The target is a response regulator from Noviherbaspirillum. Its site spans a helix, the neighbouring strand and a few residues beyond, and the binder is a nanobody.

Target sequence: MKHILVVDDAEAIAYLFSKYFQRHRFRVSVAGDGHAAVRISETDRIDGIVTDFRMAGMDGRELVERLRQHQPDLPAIIVSAFATDVPDENRNTKIFNKPVDPMILVHRMSDMLIDVETARNMKADSGPGH

Starting nanobody: QVQLQESGGGLVQAGGSLRLSCAASGSISSFYITGWYRQAPGKQRELLASIFSNGSANYADSVKDRFTISRDNAKNTVYLQINSLKPEDTAVYYCNSDRLSSRGELLDYWGQGTQVTVSS

In silico complex, binder last:
């Protein structure tokens, strides 16, 4: 069962997203800020993250960069209330503006998780070790 | 591990009131959200009221004028005050709580239920 970390200081939003992921067979952890999110990832490996962009202390971009020090291909969704704050998207980072249908987040995360798994399988026969 | 225990049900005359309690036992100090549900025989379970750990409460339209949800964090207890009871309020009442584990995982817990019977 894939493990999704949901990060938002707005409890109602974090709960809504979490229940949609749980309903679709994900295990979910919740953090109210970036530092709590880092602590969770250190004790319980995550497969993907859904984070708010603007958070006190550590914003969503900094959080994703920090987690990727140990998981470079970690799928990340950043959700923002402000269109002008959109970070650059890439293969493993997708951006959505609030309000967003939580089913869109679930489908996008599922697709990214498949893509990461596919890329890892292509590398499984990397040749002889040292 | 968290266990939820409902209490405060019973037999009551129409127009009366009851206070239901949902007491949690366990090491975690906070719930994320706790809700009260009911299920009458042959009917689907319905959400009546919910309260977030920050105190924000929500109610079903059918009960919002008669029911009040509240919390006592020191006692690890969530209450449902149910007033102006009608025979159609007869049901088993359940509490449900989503809580964070010590590792931050969102976990779902249910109580065993308490019977409320409203006589005419």
């Amino acid at each position: 069962m894939k493990h999704i970390l949901v990060v938002d200081d707005a409890e109602a939003i974090a709960y809504l997203f979490s229940k949609y992921f749980q309903r679709h067979r994900f295990r979910v952890s919740v953090a109210g800020d970036g530092h709590a999110a880092v602590r969770i990832s250190e004790t319980d490996r995550i497969d993907g993250i859904v984070t708010d962009f603007r958070m006190a202390g550590m914003d969503g971009r900094e959080l994703v960069e920090r987690l990727r020090q140990h998981q470079p291909d970690l799928p990340a969704i950043i959700v923002s209330a402000f269109a002008t704050d959109v970070p650059d998207e890439n293969r493993n980072t997708k951006i959505f503006n609030k309000p967003v249908d939580p089913m869109i987040l679930v489908h996008r995360m599922s697709d990214m998780l498949i893509d990461v798994e596919t890329a890892r399988n292509m590398k499984a026969d990397s040749g002889p070790g040292h | 591990q968290v266990q939820l225990q409902e209490s405060g049900g019973g037999l009551v005359q129409a127009g009366g009131s009851l206070r239901l309690s949902c007491a949690a036992s366990g090491s975690i100090s906070s719930f994320y959200i706790t809700g009260w549900y009911r299920q009458a025989p042959g009917k689907q379970r319905e959400l009546l009221a919910s309260i977030f750990s920050n105190g924000s409460a929500n109610y079903a339209d059918s009960v919002k004028d008669r029911f009040t949800i509240s919390r006592d964090n020191a006692k690890n207890t969530v209450y449902l005050q149910i007033n102006s009871l009608k025979p159609e309020d007869t049901a088993v009442y359940y509490c449900n709580s989503d809580r964070l584990s010590s590792r931050g995982e969102l976990l779902d817990y249910w109580g065993q239920g308490t019977q409320v019977t409203v006589s005419s």

Numbering runs sequentially along each chain, not by an antibody scheme. At the start, the nanobody's CDR1 and CDR2 meet the target helix around Glu11 and Tyr15, while CDR3 reaches across Lys19 to the strand from Arg27 to Val30. All structures and binding changes here are computed predictions, not measurements.

In the first trial, after tyrosine 32 to proline in CDR1 and serine 53 to aspartate in CDR2, the binder likely binds much more loosely. Tyr32 packs on target Glu11, Tyr15 and Val30 and hydrogen-bonds to the Glu11 backbone, while Ser53 also bonds to Glu11. Proline lacks that reach, and aspartate may repel the glutamate. The variant has no reliable placement, so these are inferences.

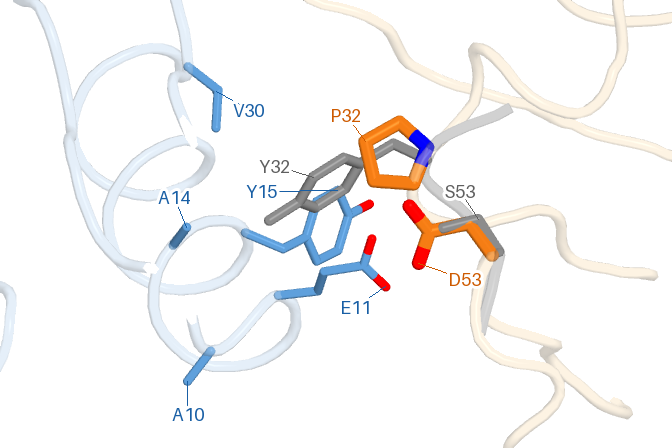
Tyrosine 32 to proline and serine 53 to aspartate, overlaid on the earlier pose near target Glu11, Tyr15 and Val30, with old side chains gray, new ones orange and target residues blue. The close-ups each come from a single predicted structure, whose polar contacts are dashed; a bond that most other predictions lack is treated as absent in the text.

Aspartate 98 to methionine with arginine 103 to asparagine, both in CDR3, sends predicted binding sharply downward. Asp98 forms a salt bridge with target Lys19, which neutral methionine cannot do, and asparagine may be too short for Arg103's bond to the target Thr43 backbone. No clear pose emerges.

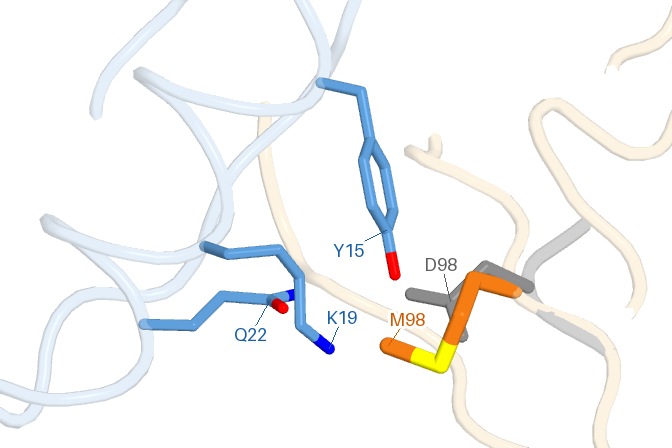
Aspartate 98 to methionine, overlaid on the earlier pose, with target Tyr15, Lys19 and Gln22.

For arginine 103 to methionine with glycine 104 to asparagine, the prediction is far worse. Gly104 pairs backbone to backbone with target Val30, and a side chain here may strain that pairing. Methionine also lacks arginine's hydrogen-bond donors. With the pose uncertain, neither explanation can be checked.

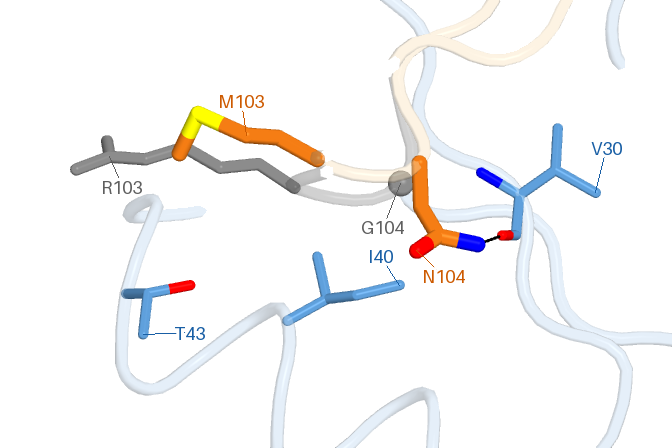
Arginine 103 to methionine and glycine 104 to asparagine, with target Val30, Ile40 and Thr43.

After isoleucine 33 to leucine in CDR1 and serine 53 to glutamate, the binder is expected to hold far more weakly, and it finds no dependable position. Leucine reshapes the side chain resting on target Tyr15, and glutamate, like the earlier aspartate, would put negative charge beside target Glu11.

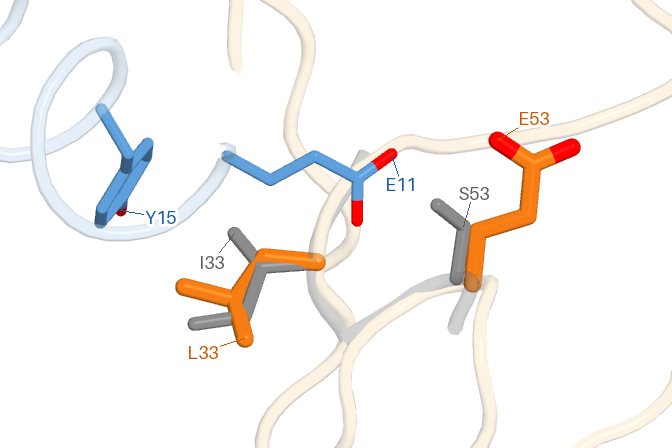
Isoleucine 33 to leucine and serine 53 to glutamate, overlaid on the earlier pose, with target Glu11 and Tyr15.

Arginine 103 to phenylalanine with leucine 106 to threonine lowers predicted binding steeply. Leu106 in CDR3 packs on target Tyr15 and Val30, and its backbone bonds to Gln22 and Val28. Smaller, polar threonine probably fills this spot poorly, and phenylalanine cannot replace arginine's hydrogen bond. The docking is unresolved.

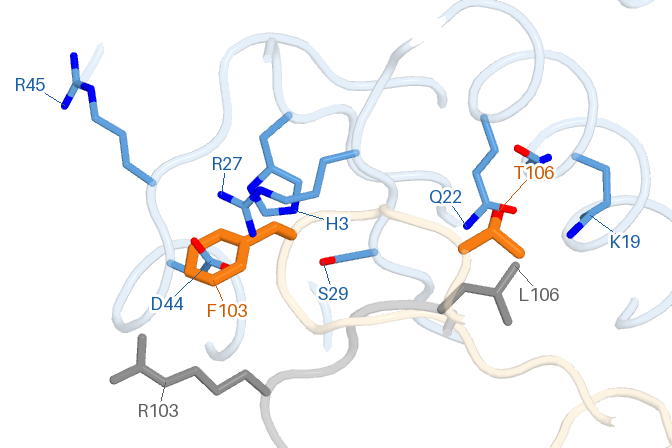
Arginine 103 to phenylalanine and leucine 106 to threonine, overlaid on the earlier pose, with target residues including Ser18, Gln22, Arg27 and Asp44.

The computed verdict on tyrosine 32 to glutamate with serine 53 to asparagine is much worse. No trustworthy pose remains. Asparagine can still hydrogen-bond, but glutamate trades an aromatic ring for a charge that target Glu11 may repel.

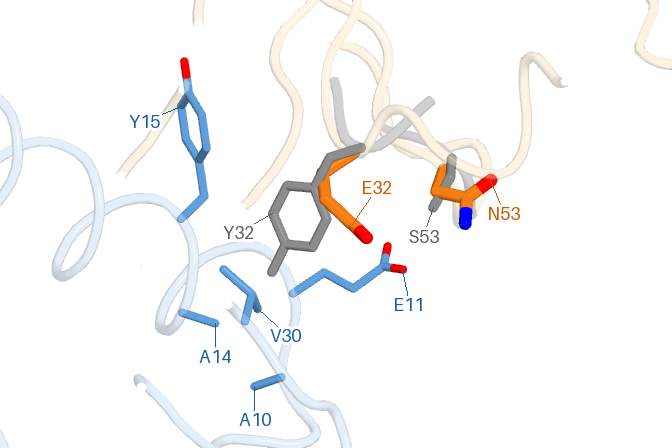
Tyrosine 32 to glutamate and serine 53 to asparagine, overlaid on the earlier pose, with target Glu11, Tyr15 and Val30.

After serine 53 to asparagine and aspartate 98 to phenylalanine, the binder likely grips far less tightly, again without a settled position. Phenylalanine could in principle pack on target Tyr15, but it offers Lys19 no opposite charge, which may be the greater cost.

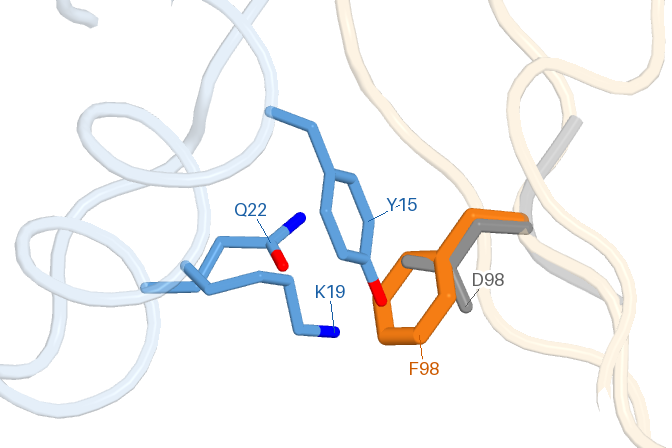
Aspartate 98 to phenylalanine, overlaid on the earlier pose, with target Tyr15, Lys19 and Gln22.

Tyrosine 32 to tryptophan with asparagine 54 to leucine in CDR2 moves predicted binding downward. Trp32 hydrogen-bonds to target Glu11 and packs on Ala14, Tyr15 and Val30, while Leu54, like the asparagine, only grazes Glu11. The binder's Leu106, however, leaves Tyr15 and Val30 for Ser18, suggesting that the larger ring crowds it out.

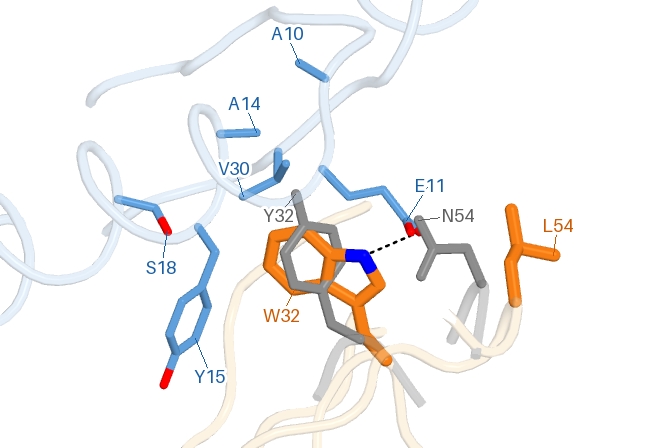
Tyrosine 32 to tryptophan and asparagine 54 to leucine, with target Glu11, Ala14, Tyr15, Ser18 and Val30.

For phenylalanine 52 to leucine in CDR2 with arginine 103 to histidine, the forecast is far weaker binding. Phe52 covers target Glu11, Ala12 and Tyr15, and leucine may not match that broad, flat surface. Histidine also shortens the reach toward target Thr43. The variant cannot be placed with confidence.

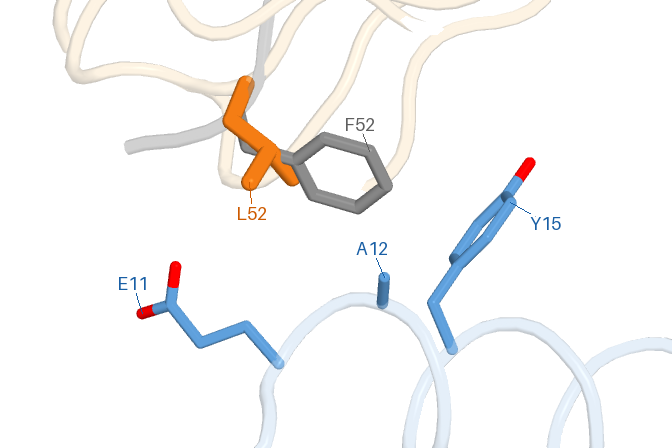
Phenylalanine 52 to leucine, with target Glu11, Ala12 and Tyr15.

After aspartate 98 to glutamate and glycine 104 to aspartate, the binder likely binds much more loosely and has no well-defined pose. Glutamate keeps the charge for target Lys19 but lengthens the side chain, while aspartate removes glycine's flexibility at the pairing with Val30. Either could be responsible.

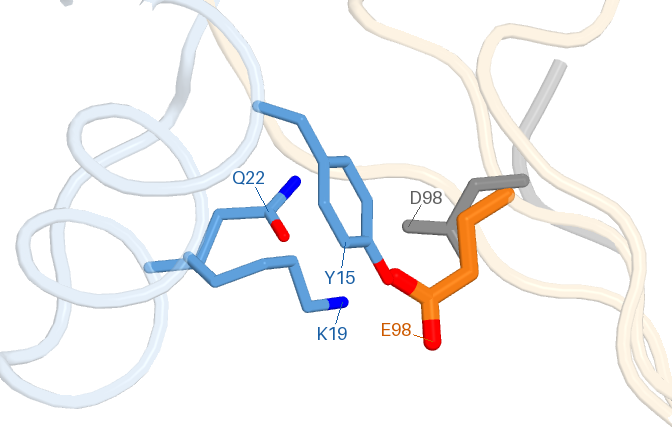
Aspartate 98 to glutamate, overlaid on the earlier pose, with target Tyr15, Lys19 and Gln22.

Serine 53 to valine with leucine 100 to arginine in CDR3 brings a large predicted drop. Valine has no hydroxyl for target Glu11, and arginine puts a charge where leucine packs against hydrophobic Val30. The placement is too uncertain to show new contacts, and the starting nanobody remains the best design so far.

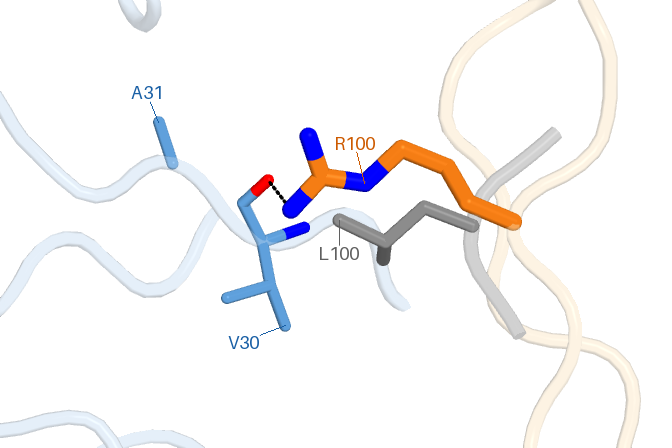
Leucine 100 to arginine, with target Val30 and Ala31.

For isoleucine 33 to valine with arginine 103 to glycine, the prediction is better. Val33 still packs on target Tyr15, while Gly103 gives up the Thr43 bond and only brushes Ser29 and Ile40. The binder's Tyr32 lets go of Glu11 and Tyr15, and framework residues Tyr37 and Leu47 now pack on Tyr15, with Tyr37 adding a hydrogen bond. The smaller residues may let the nanobody reseat around that ring, though their effects cannot be separated. Both substitutions carry forward in the best design so far.

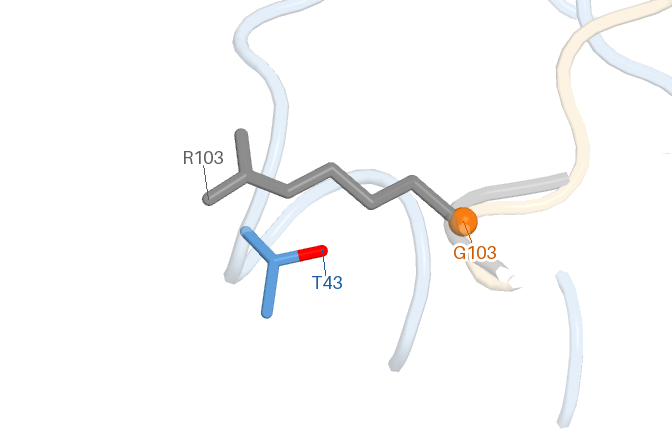
Arginine 103 to glycine, with target Thr43.

After serine 50 to glycine in CDR2 and aspartate 98 to glutamate, the binder is expected to bind far more weakly than that design. Gly50 loses serine's packing on target Tyr15. Glu98 keeps the Lys19 salt bridge and adds contacts with Tyr15, but the binder's Asn96 loses its bonds to both, and Tyr37 stops packing on Tyr15. Tyr32 regains its starting contacts, so the reseating appears partly undone.

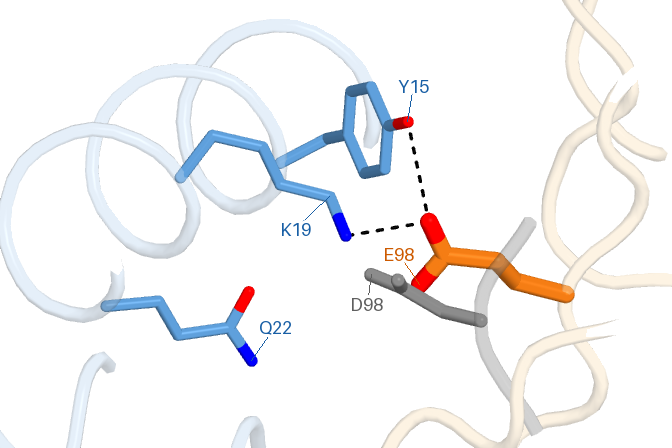
Aspartate 98 to glutamate, with target Tyr15, Lys19 and Gln22.

Serine 53 to asparagine with asparagine 54 to histidine moves predicted binding upward. Position 53 now has no stable target contact with either residue. His54 keeps asparagine's hydrogen bond to target Glu11 and also packs against it, which plausibly outweighs the loss of Tyr37's packing on target Tyr15. Neither substitution is tested alone, and both join the best design so far.

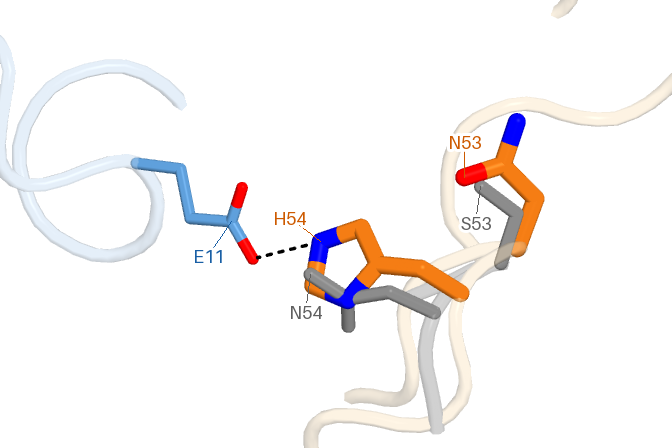
Serine 53 to asparagine and asparagine 54 to histidine, with target Glu11.

For glycine 104 to asparagine with leucine 106 to phenylalanine, the computed result is far worse. Asn104 keeps the backbone pairing with target Val30 and adds packing on Ile40. Phe106 packs on Tyr15, Ser18 and Val30 but loses the backbone bonds to Gln22 and Val28. The binder's Tyr37 and Leu47 release Tyr15 as Tyr32 returns, and Asn96 loses Lys19. The added bulk seems to pry CDR3 partly off the strand.

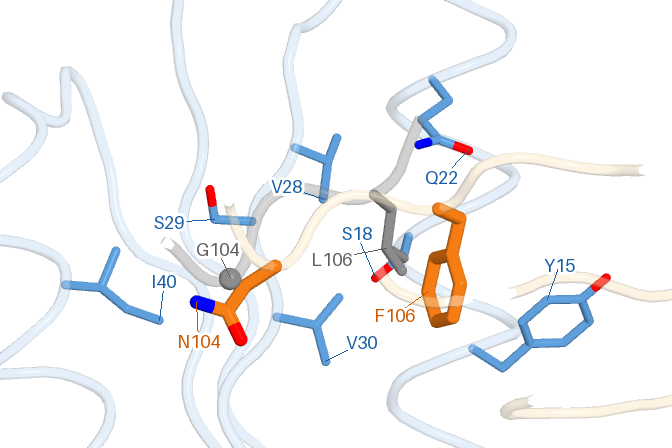
Glycine 104 to asparagine and leucine 106 to phenylalanine, with target Tyr15, Gln22, Val28, Val30 and Ile40.

After glycine 103 to leucine and glutamate 105 to aspartate in CDR3, the binder likely binds much more loosely. Leu103 still only skims the target. Asp105 keeps the salt bridge to target Arg27, stays near like-charged Asp44 and gains a bond to Ser29, but loses glutamate's packing on Arg27. The binder's Asp108 stops packing on Gln22, and Tyr32 bonds to Glu11. These modest shifts do not fully explain the drop.

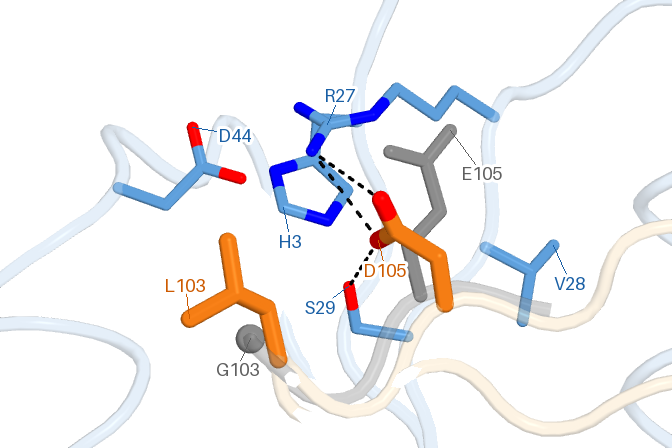
Glycine 103 to leucine and glutamate 105 to aspartate, with target Arg27, Ser29 and Asp44.

The best design overall carries Val33, Asn53, His54 and Gly103. It is predicted to bind far better than the start, and its modelled interface is moderately confident.

Final nanobody: QVQLQESGGGLVQAGGSLRLSCAASGSISSFYVTGWYRQAPGKQRELLASIFNHGSANYADSVKDRFTISRDNAKNTVYLQINSLKPEDTAVYYCNSDRLSSGGELLDYWGQGTQVTVSS

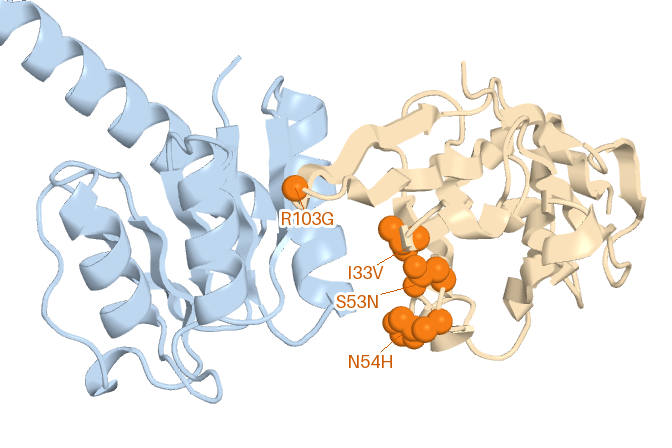
The whole final complex, with the target pale blue, the binder pale orange and side chains that differ from the start as orange spheres.

The predictions favor a binder that surrounds target Tyr15, packing on it with Val33, Leu47, Ser50 and Phe52 and hydrogen-bonding to it with Tyr37 and Asn96. Target Glu11 suits a partner that both bonds and packs, such as His54. The target's basic residues pair with acids: Asp98 and Asp108 at Lys19, and Glu105 at Arg27. Along the strand, the predictions favor Gly104 and Leu106, whose backbones pair with target Val30 and Val28, and glycine at binder position 103.

They disfavor acids near target Glu11, any tested replacement of the binder's Asp98 or Gly104, and bulkier rings at binder positions 32 and 106. Because every trial changes two residues, these preferences are inferred from pairs.